The binder covers a surface with two parts: a set of strands with an acidic loop beside them, and a helix that mixes hydrophobic and negatively charged side chains. This surface belongs to a HicB family antitoxin from a type II toxin-antitoxin system of the Terrabacteria group.

Target sequence: MSNYRYTIILHPDQEEGGYTVTVPALPGCITQGDTMDEAIAMAKDAIRLHIESLIAEGQPVPQEDEPPQAITIDVAA

Starting antibody Fv: VH: EVQLVQSGAEVKKPGSSVKVSCKASGGRINSFLISWVRQAPGQGLEWMGVIVSRIGIINYAQKFQGRVTITADESTSTAYMELSSLRSEDTAVYYCARLRLGSAFYSYFDYWGQGTLVTVSS VL: NFMLTQPHSVSESPGKTVTISCTRSSGKAGLRDAQWYQQRPGSAPTTVIYDNSKRPSGVPDRFSGSIDSSSNSASLTISGLKTEDEADYYCQSIDIIKGQVVFGGGTKLTVL

Co-folded model of the target and the binder:
């Protein structure tokens, strides 16, 4: 059994609620959910499908060498 | 209720460009995931590309890469498709359609515009 | 990159059942999703099946969809066929790696 670790980014939809999810190491792997919990579940399913497709086509599965970090900073302007 | 309303029919000469608009209206709008699909007379559906405007992602069909430009204006809830270097083969009805994600990442179109006929003739 | 193959036309009598197939061309990933659209002449397409088997609100339950991974295909089944079902039907899937939406060639359903 292989486990993969990927960073996901949740983009909130301020107007409709919920989240659009992107996966930096898997470009084109995009999904969404109405809640954070649903968005995370959808992301897991989308990532699994993407990895399975890469393996089935004989393509390498991208790895995250170092997870990206998100930092919120204040800037006076 | 969401509606997608497209701009009117156009007649164009070969070598020119066309820009078709698609305005989303009704209720609170979902995210701007708008795709463009065309259909030549008597032919099947042909996907052209999609814009995921909230996060700035655009994906074009390989066939149209380099000739199609898809944009969106979130403030007016309007998407645009511009096709350049028009040929007679580009004569078709052009549809915009809203893309939704299914329960397993899969995409489907839940609302379709009425279509815009673009005729390319000399 | 892959293609979706549908029969060019099918016909059946009112009240009967018709099944329209959609087969993914070669490739090892297999067909994992299928959406189906109905298009009447002069009209925009409308969704009748998404996520393999789900119906949007307003679509009658005589429309059903399925996927058969062993044959790499999807099917749209219309039971209790009505003359109003006469239309073109398209299957659609996605090439997940390339992010490309793929439509089948379409099937003309005639109700005789």

Numbering runs sequentially along each chain and follows no antibody scheme. Binder residues are marked heavy or light, and all others are the target's. All structures and outcomes here are computed, and none has been confirmed by experiment.

At the start, the heavy chain's CDR-H2 and CDR-H3 loops cover the strands around His11, Asp13 and Ile30, while the light chain follows the helix from Leu49 to Glu57. Each design is made from the best so far, called the template, and compared with it.

Are heavy I57F and heavy S103R together harmful or helpful? Heavy Ile57, in CDR-H2, rests on Ile30, and heavy Ser103, in CDR-H3, grazes Met42 and Asp45.

Prediction: Helpful, apparently, and both enter the template. Heavy Phe57 covers Gly28 as well as Ile30, heavy Arg103 only brushes the helix, and heavy Leu101 now also meets Ile30. Fuller burial of Ile30 may contribute, but neither substitution can take the credit alone.

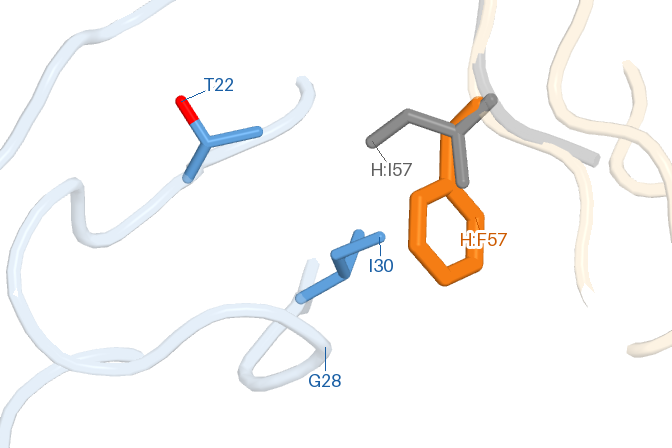
Heavy I57F beside Thr22, Gly28 and Ile30, with the old side chain gray, the new one orange and target residues blue. Only one of the repeated predictions is pictured each time, with dashes for its possible hydrogen bonds; the text goes by what most predictions agree on, which may be fewer bonds.

Should heavy F105G go into the affinity-maturation round? Heavy Phe105, in CDR-H3, lies against Cys29, Ile30 and Ala46.

Prediction: Yes; it seems to boost binding and is carried forward. The glycine hardly reaches Ile30, and heavy Ser31 loses contact with Glu16. However, backbone hydrogen bonds form from heavy Gly102 to Thr31 and from light Lys28 to Glu57, and light Ala29 settles against Ser53. Removing a bulky ring may let both chains seat better.

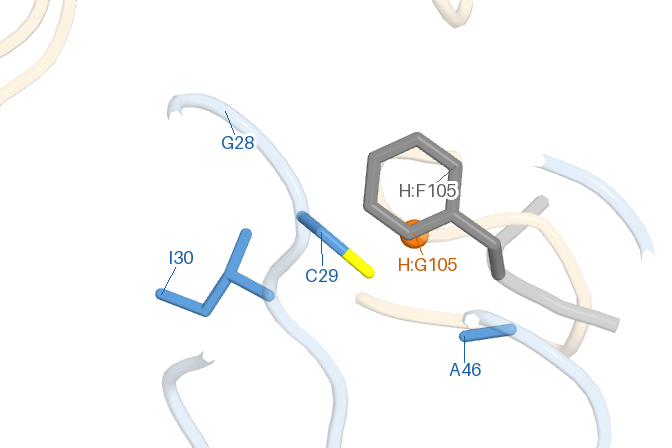
Heavy F105G with target Gly28, Cys29, Ile30 and Ala46.

Does a design with heavy I55L and heavy R103Y outperform the template at binding? Heavy Ile55, in CDR-H2, touches His11, and heavy Arg103 leans on Met42.

Prediction: No, it underperforms, and the template stays. The leucine contacts His11 and Thr20, while the tyrosine lies on Asp45. These contacts do not explain the decline.

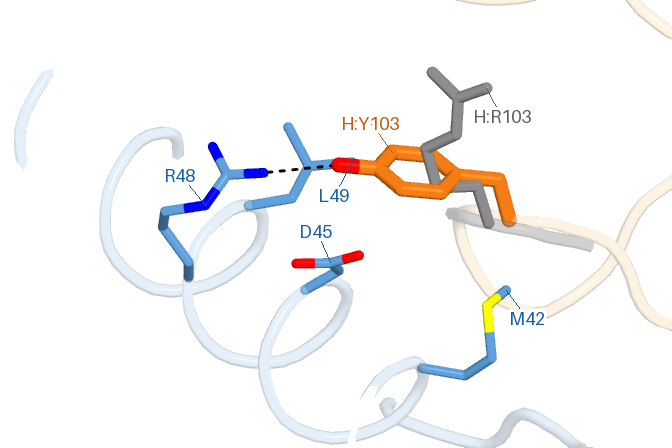
Heavy R103Y with target Met42, Asp45, Arg48 and Leu49.

How should a design with heavy G102N and heavy Y106F rank against the template? In CDR-H3, heavy Gly102 makes its backbone hydrogen bond to Thr31, and heavy Tyr106 sits on Ile30.

Prediction: Below it, so neither is kept. The asparagine only skims Thr31, without the hydrogen bond, and the phenylalanine meets Leu49 instead of Ile30. A side chain at heavy 102 may hinder a close approach to the strand, though the missing tyrosine hydroxyl could also matter.

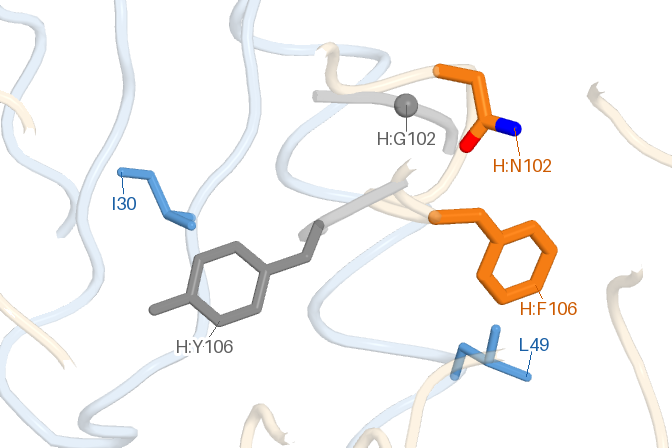
Heavy G102N and heavy Y106F with target Ile30 and Leu49.

If the template acquires heavy V52L and light G30P, which way does binding move? Heavy Val52, in CDR-H2, just reaches Ile30, and light Gly30, in CDR-L1, has no lasting target contact.

Prediction: Upward, most likely, and both join the template. The leucine lightly touches Thr20 and Ile30, the proline stays off the target, and light Arg32 gains a hydrogen bond to Ser53. Leucine may fill space better, or proline may stiffen its loop; the pair leaves this unresolved.

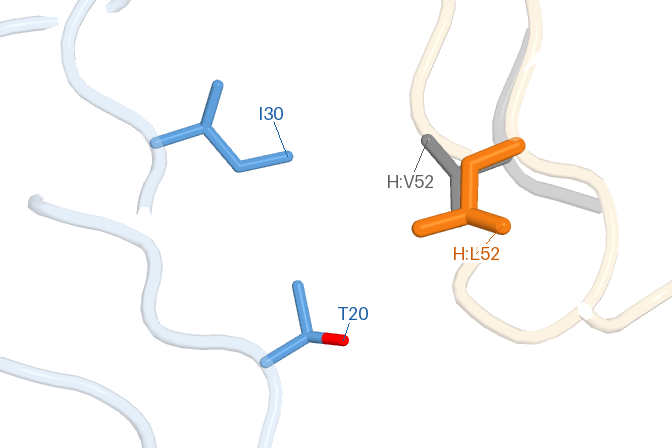
Heavy V52L with target Thr20 and Ile30.

Does heavy R103Y alone weaken binding? Heavy Arg103 now has glancing contacts with Met42, Asp45, Ala46 and Leu49.

Prediction: No, binding looks unaffected, and the template stands. The tyrosine is similarly peripheral, and light Arg32 loses its bond to Ser53 at no evident cost. This casts suspicion on heavy I55L in the earlier pair, although the template has since changed.

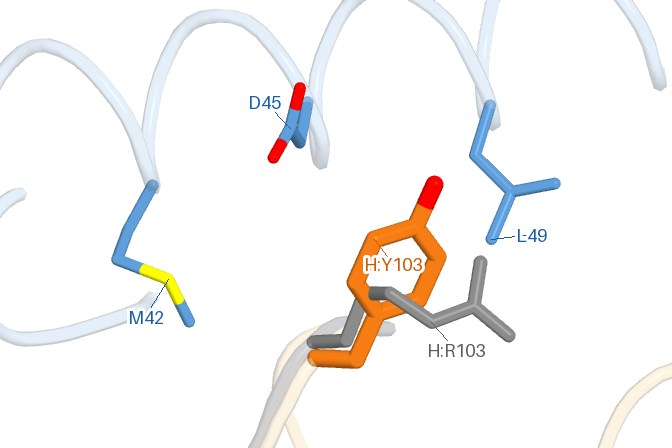
Heavy R103Y with target Met42, Asp45 and Leu49.

Are light R32W and light I97T harmful or helpful? Light Arg32, in CDR-L1, touches Leu49, forms a salt bridge with Glu52 and bonds to Ser53. Light Ile97, in CDR-L3, lies across Ser53, Leu54 and Glu57.

Prediction: Neither, apparently, and they are not adopted. The tryptophan keeps only Leu49, and the threonine keeps Ser53 and Leu54. Packing along this helix may matter more than the arginine's polar bonds, unless the two substitutions offset each other.

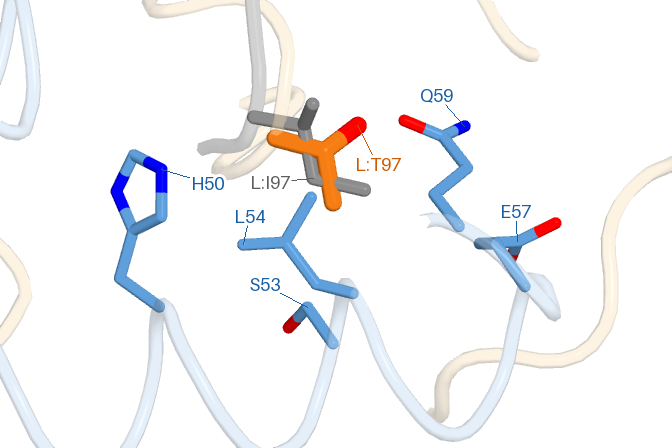
Light I97T with target His50, Ser53, Leu54, Glu57 and Gln59.

Should heavy G102A and light I97L go into the affinity-maturation round? The glycine bonds to Thr31, and the isoleucine contacts Ser53, Leu54 and Glu57.

Prediction: No; they seem to undermine binding. All those contacts survive, so the cause is unclear. Both designs that replace heavy Gly102 fare worse, hinting that the loop needs glycine's small size or flexibility, but each carries a second substitution.

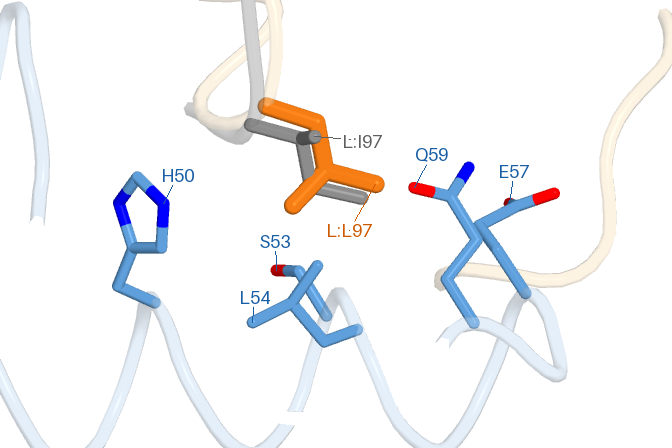
Light I97L with target His50, Ser53, Leu54, Glu57 and Gln59.

Does a design with heavy R28L and heavy S31R, both in CDR-H1, outperform the template? Heavy Arg28 forms a salt bridge with Glu15, while heavy Ser31 grazes Asp13, Glu15 and Glu16.

Prediction: No, they perform alike, and the template is retained. The leucine gives up the Glu15 bridge, while heavy Arg31 lies along the acidic loop and pairs with Asp13 and Glu16. Heavy Arg54 loses its bonds to Asp13 and the His11 backbone, and heavy Gly102 its bond to Thr31. Gains and losses plausibly cancel, with two arginines competing for Asp13.

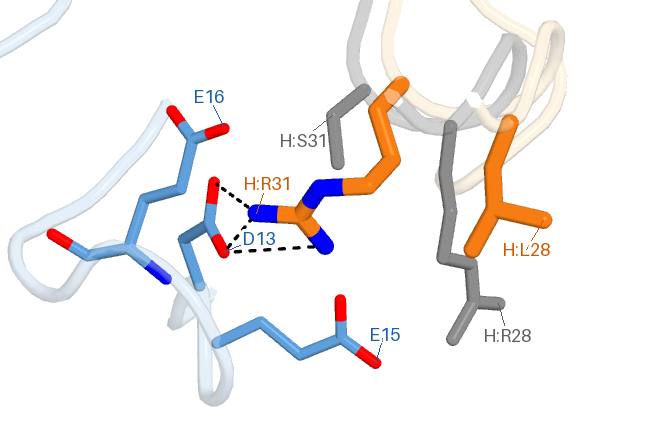
Heavy S31R and heavy R28L with target Asp13, Glu15 and Glu16.

Where should a design with heavy R28K and light K28R rank? Heavy Arg28 pairs with Glu15, and light Lys28, in CDR-L1, bonds through its backbone to Glu57.

Prediction: Level with the template, which stays. Heavy Lys28 touches Glu15 without a salt bridge. Light Arg28 keeps the Glu57 bond and adds one to the Ala56 backbone. Both substitutions preserve positive charge near a glutamate, which may be why little changes.

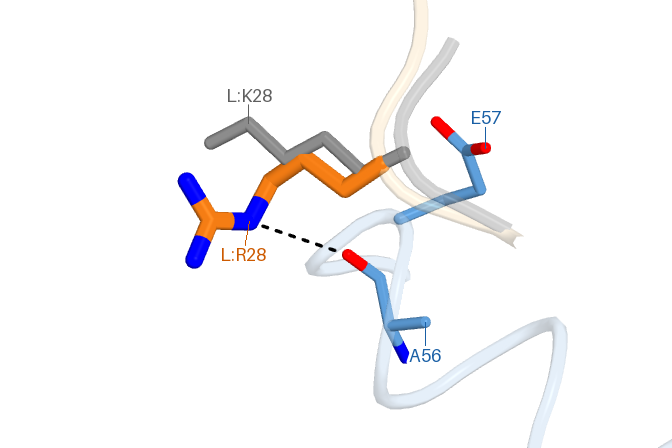
Light K28R with target Ala56 and Glu57.

If the template takes heavy F57I, restoring the starting residue, which way does binding move? Heavy Phe57 rests on Ile30.

Prediction: Probably nowhere, and phenylalanine remains. The isoleucine only brushes Thr22 and Ile30, while salt bridges appear from heavy Arg98 to Glu16 and from heavy Arg103 to Asp45. Either hydrophobic residue seems adequate here, so the first design's gain need not come from the ring.

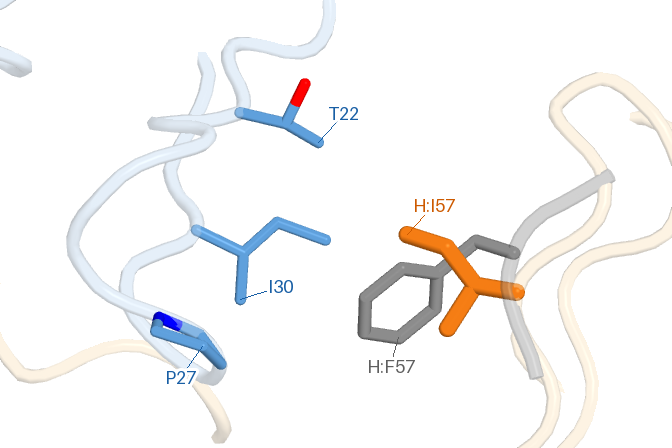
Heavy F57I with target Thr22, Pro27 and Ile30.

Do heavy I55M and heavy F57S weaken binding? Heavy Ile55 now covers His11 and Thr20, and heavy Phe57 covers Ile30.

Prediction: Yes, by a wide margin, and both are dropped. The methionine keeps both contacts, but the serine has no stable hold on the target, and light Arg32 loses its Ser53 bond. Since isoleucine is tolerated at heavy 57, lost hydrophobic bulk is a likely cause, though methionine may share the blame.

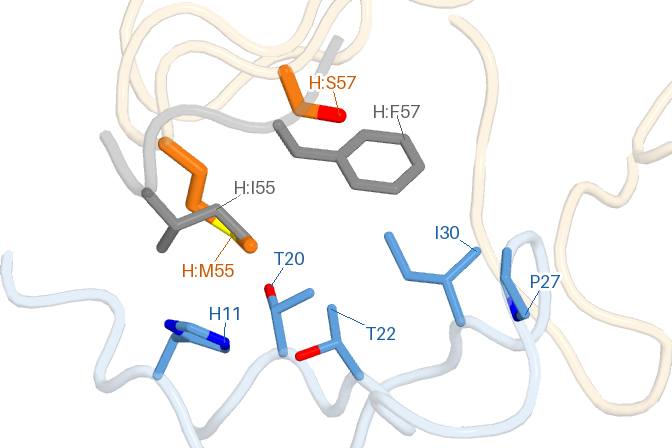
Heavy I55M and heavy F57S with target His11, Thr20, Thr22, Pro27 and Ile30.

Are heavy I55Q and light K28F harmful or helpful? The isoleucine sits against His11 and Thr20, and the lysine's backbone bonds to Glu57.

Prediction: Very harmful, apparently, so the template is unchanged. The glutamine keeps only His11, and neighboring heavy Arg54 loses hydrogen bonds to Thr20 and the His11 backbone. The phenylalanine touches Glu57 without the backbone bond. A polar residue at heavy 55 may unsettle CDR-H2, but the light chain's lost bond and charge could also contribute.

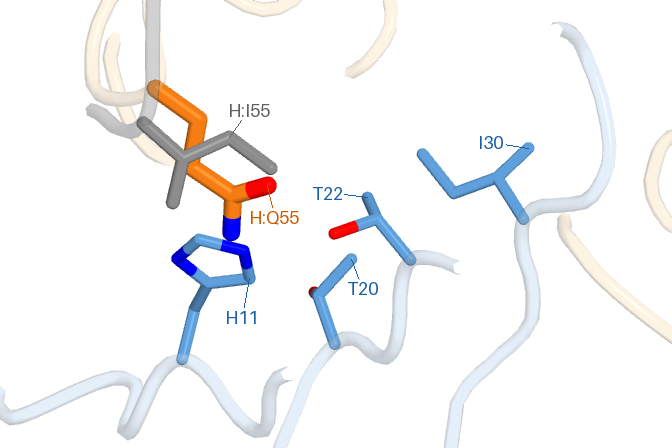
Heavy I55Q with target His11, Thr20, Thr22 and Ile30.

Should light A29S and light I96V go into the affinity-maturation round? Light Ala29, in CDR-L1, touches Ser53 and Glu57 and makes a backbone bond to the latter. Light Ile96, in CDR-L3, leans on His50.

Prediction: Optional; binding seems unaffected, and they are left out. The serine adds hydrogen bonds to Glu57 and the Ser53 backbone, the valine meets Leu49 and His50, and light Arg32 loses its Ser53 bond. The new hydrogen bonds may do little more than replace bonds to water.

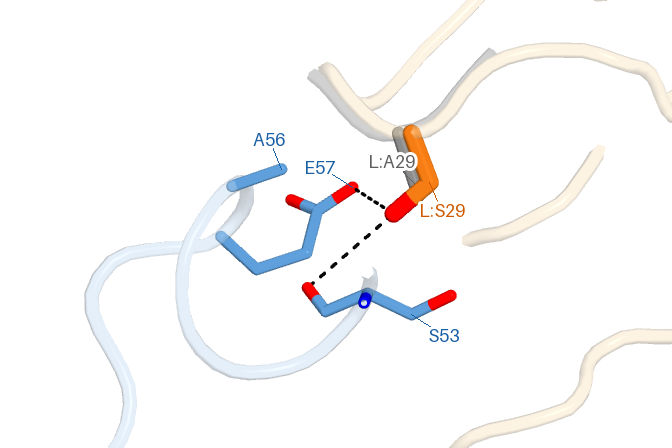
Light A29S with target Ser53, Ala56 and Glu57.

Does the heavy R103K design outperform the template? Heavy Arg103 skims Met42, Asp45, Ala46 and Leu49.

Prediction: No, they perform alike, and arginine stays. Lysine makes the same faint contacts. Arginine, tyrosine and lysine are probably interchangeable because this position engages the helix so loosely.

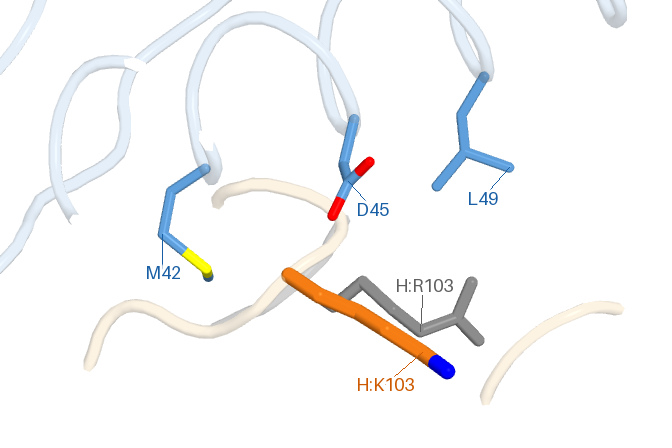
Heavy R103K with target Met42, Asp45 and Leu49.

The best design overall carries heavy V52L, I57F, S103R and F105G with light G30P. It is predicted to bind far better than the start, and its interface is modelled with moderate confidence.

Final sequence: VH: EVQLVQSGAEVKKPGSSVKVSCKASGGRINSFLISWVRQAPGQGLEWMGVILSRIGFINYAQKFQGRVTITADESTSTAYMELSSLRSEDTAVYYCARLRLGRAGYSYFDYWGQGTLVTVSS VL: NFMLTQPHSVSESPGKTVTISCTRSSGKAPLRDAQWYQQRPGSAPTTVIYDNSKRPSGVPDRFSGSIDSSSNSASLTISGLKTEDEADYYCQSIDIIKGQVVFGGGTKLTVL

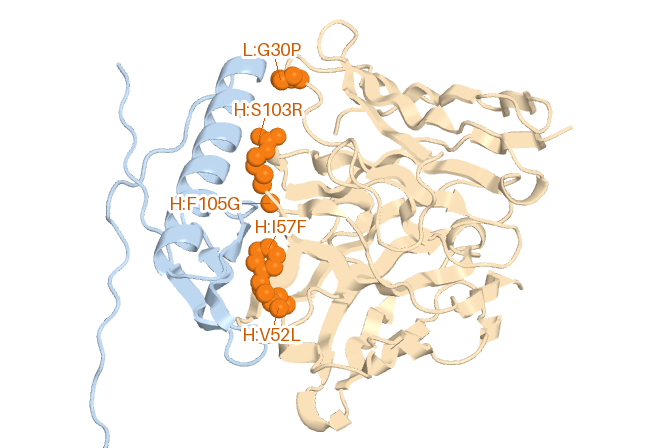
The whole final complex, with the target pale blue, the binder pale orange and side chains that differ from the start as orange spheres.

On the target's strands, the predictions favor hydrophobic cover: isoleucine at heavy 55 over His11 and Thr20, and phenylalanine or isoleucine at heavy 57 near Ile30, which heavy Leu101 and heavy Tyr106 also contact. They favor glycine over phenylalanine at heavy 105 and, less certainly, glycine at heavy 102 beside Thr31. Heavy Leu52 and light Pro30 are favored as a pair.

In the modelled complex, heavy Arg54, heavy Arg28 and light Arg24 answer the negative charges of Asp13, Glu15 and Glu57, respectively. The backbones of light Lys28 and light Ala29 also hold Glu57, while light Ile96 and light Ile97 lay branched side chains along the helix. Heavy 103 accepts several large residues, and extra polar bonds bring no predicted gain when others are lost in exchange. The main things to avoid, on the evidence of paired substitutions, are polar residues at heavy 55 or 57, and possibly any replacement of heavy Ile55 or heavy Gly102.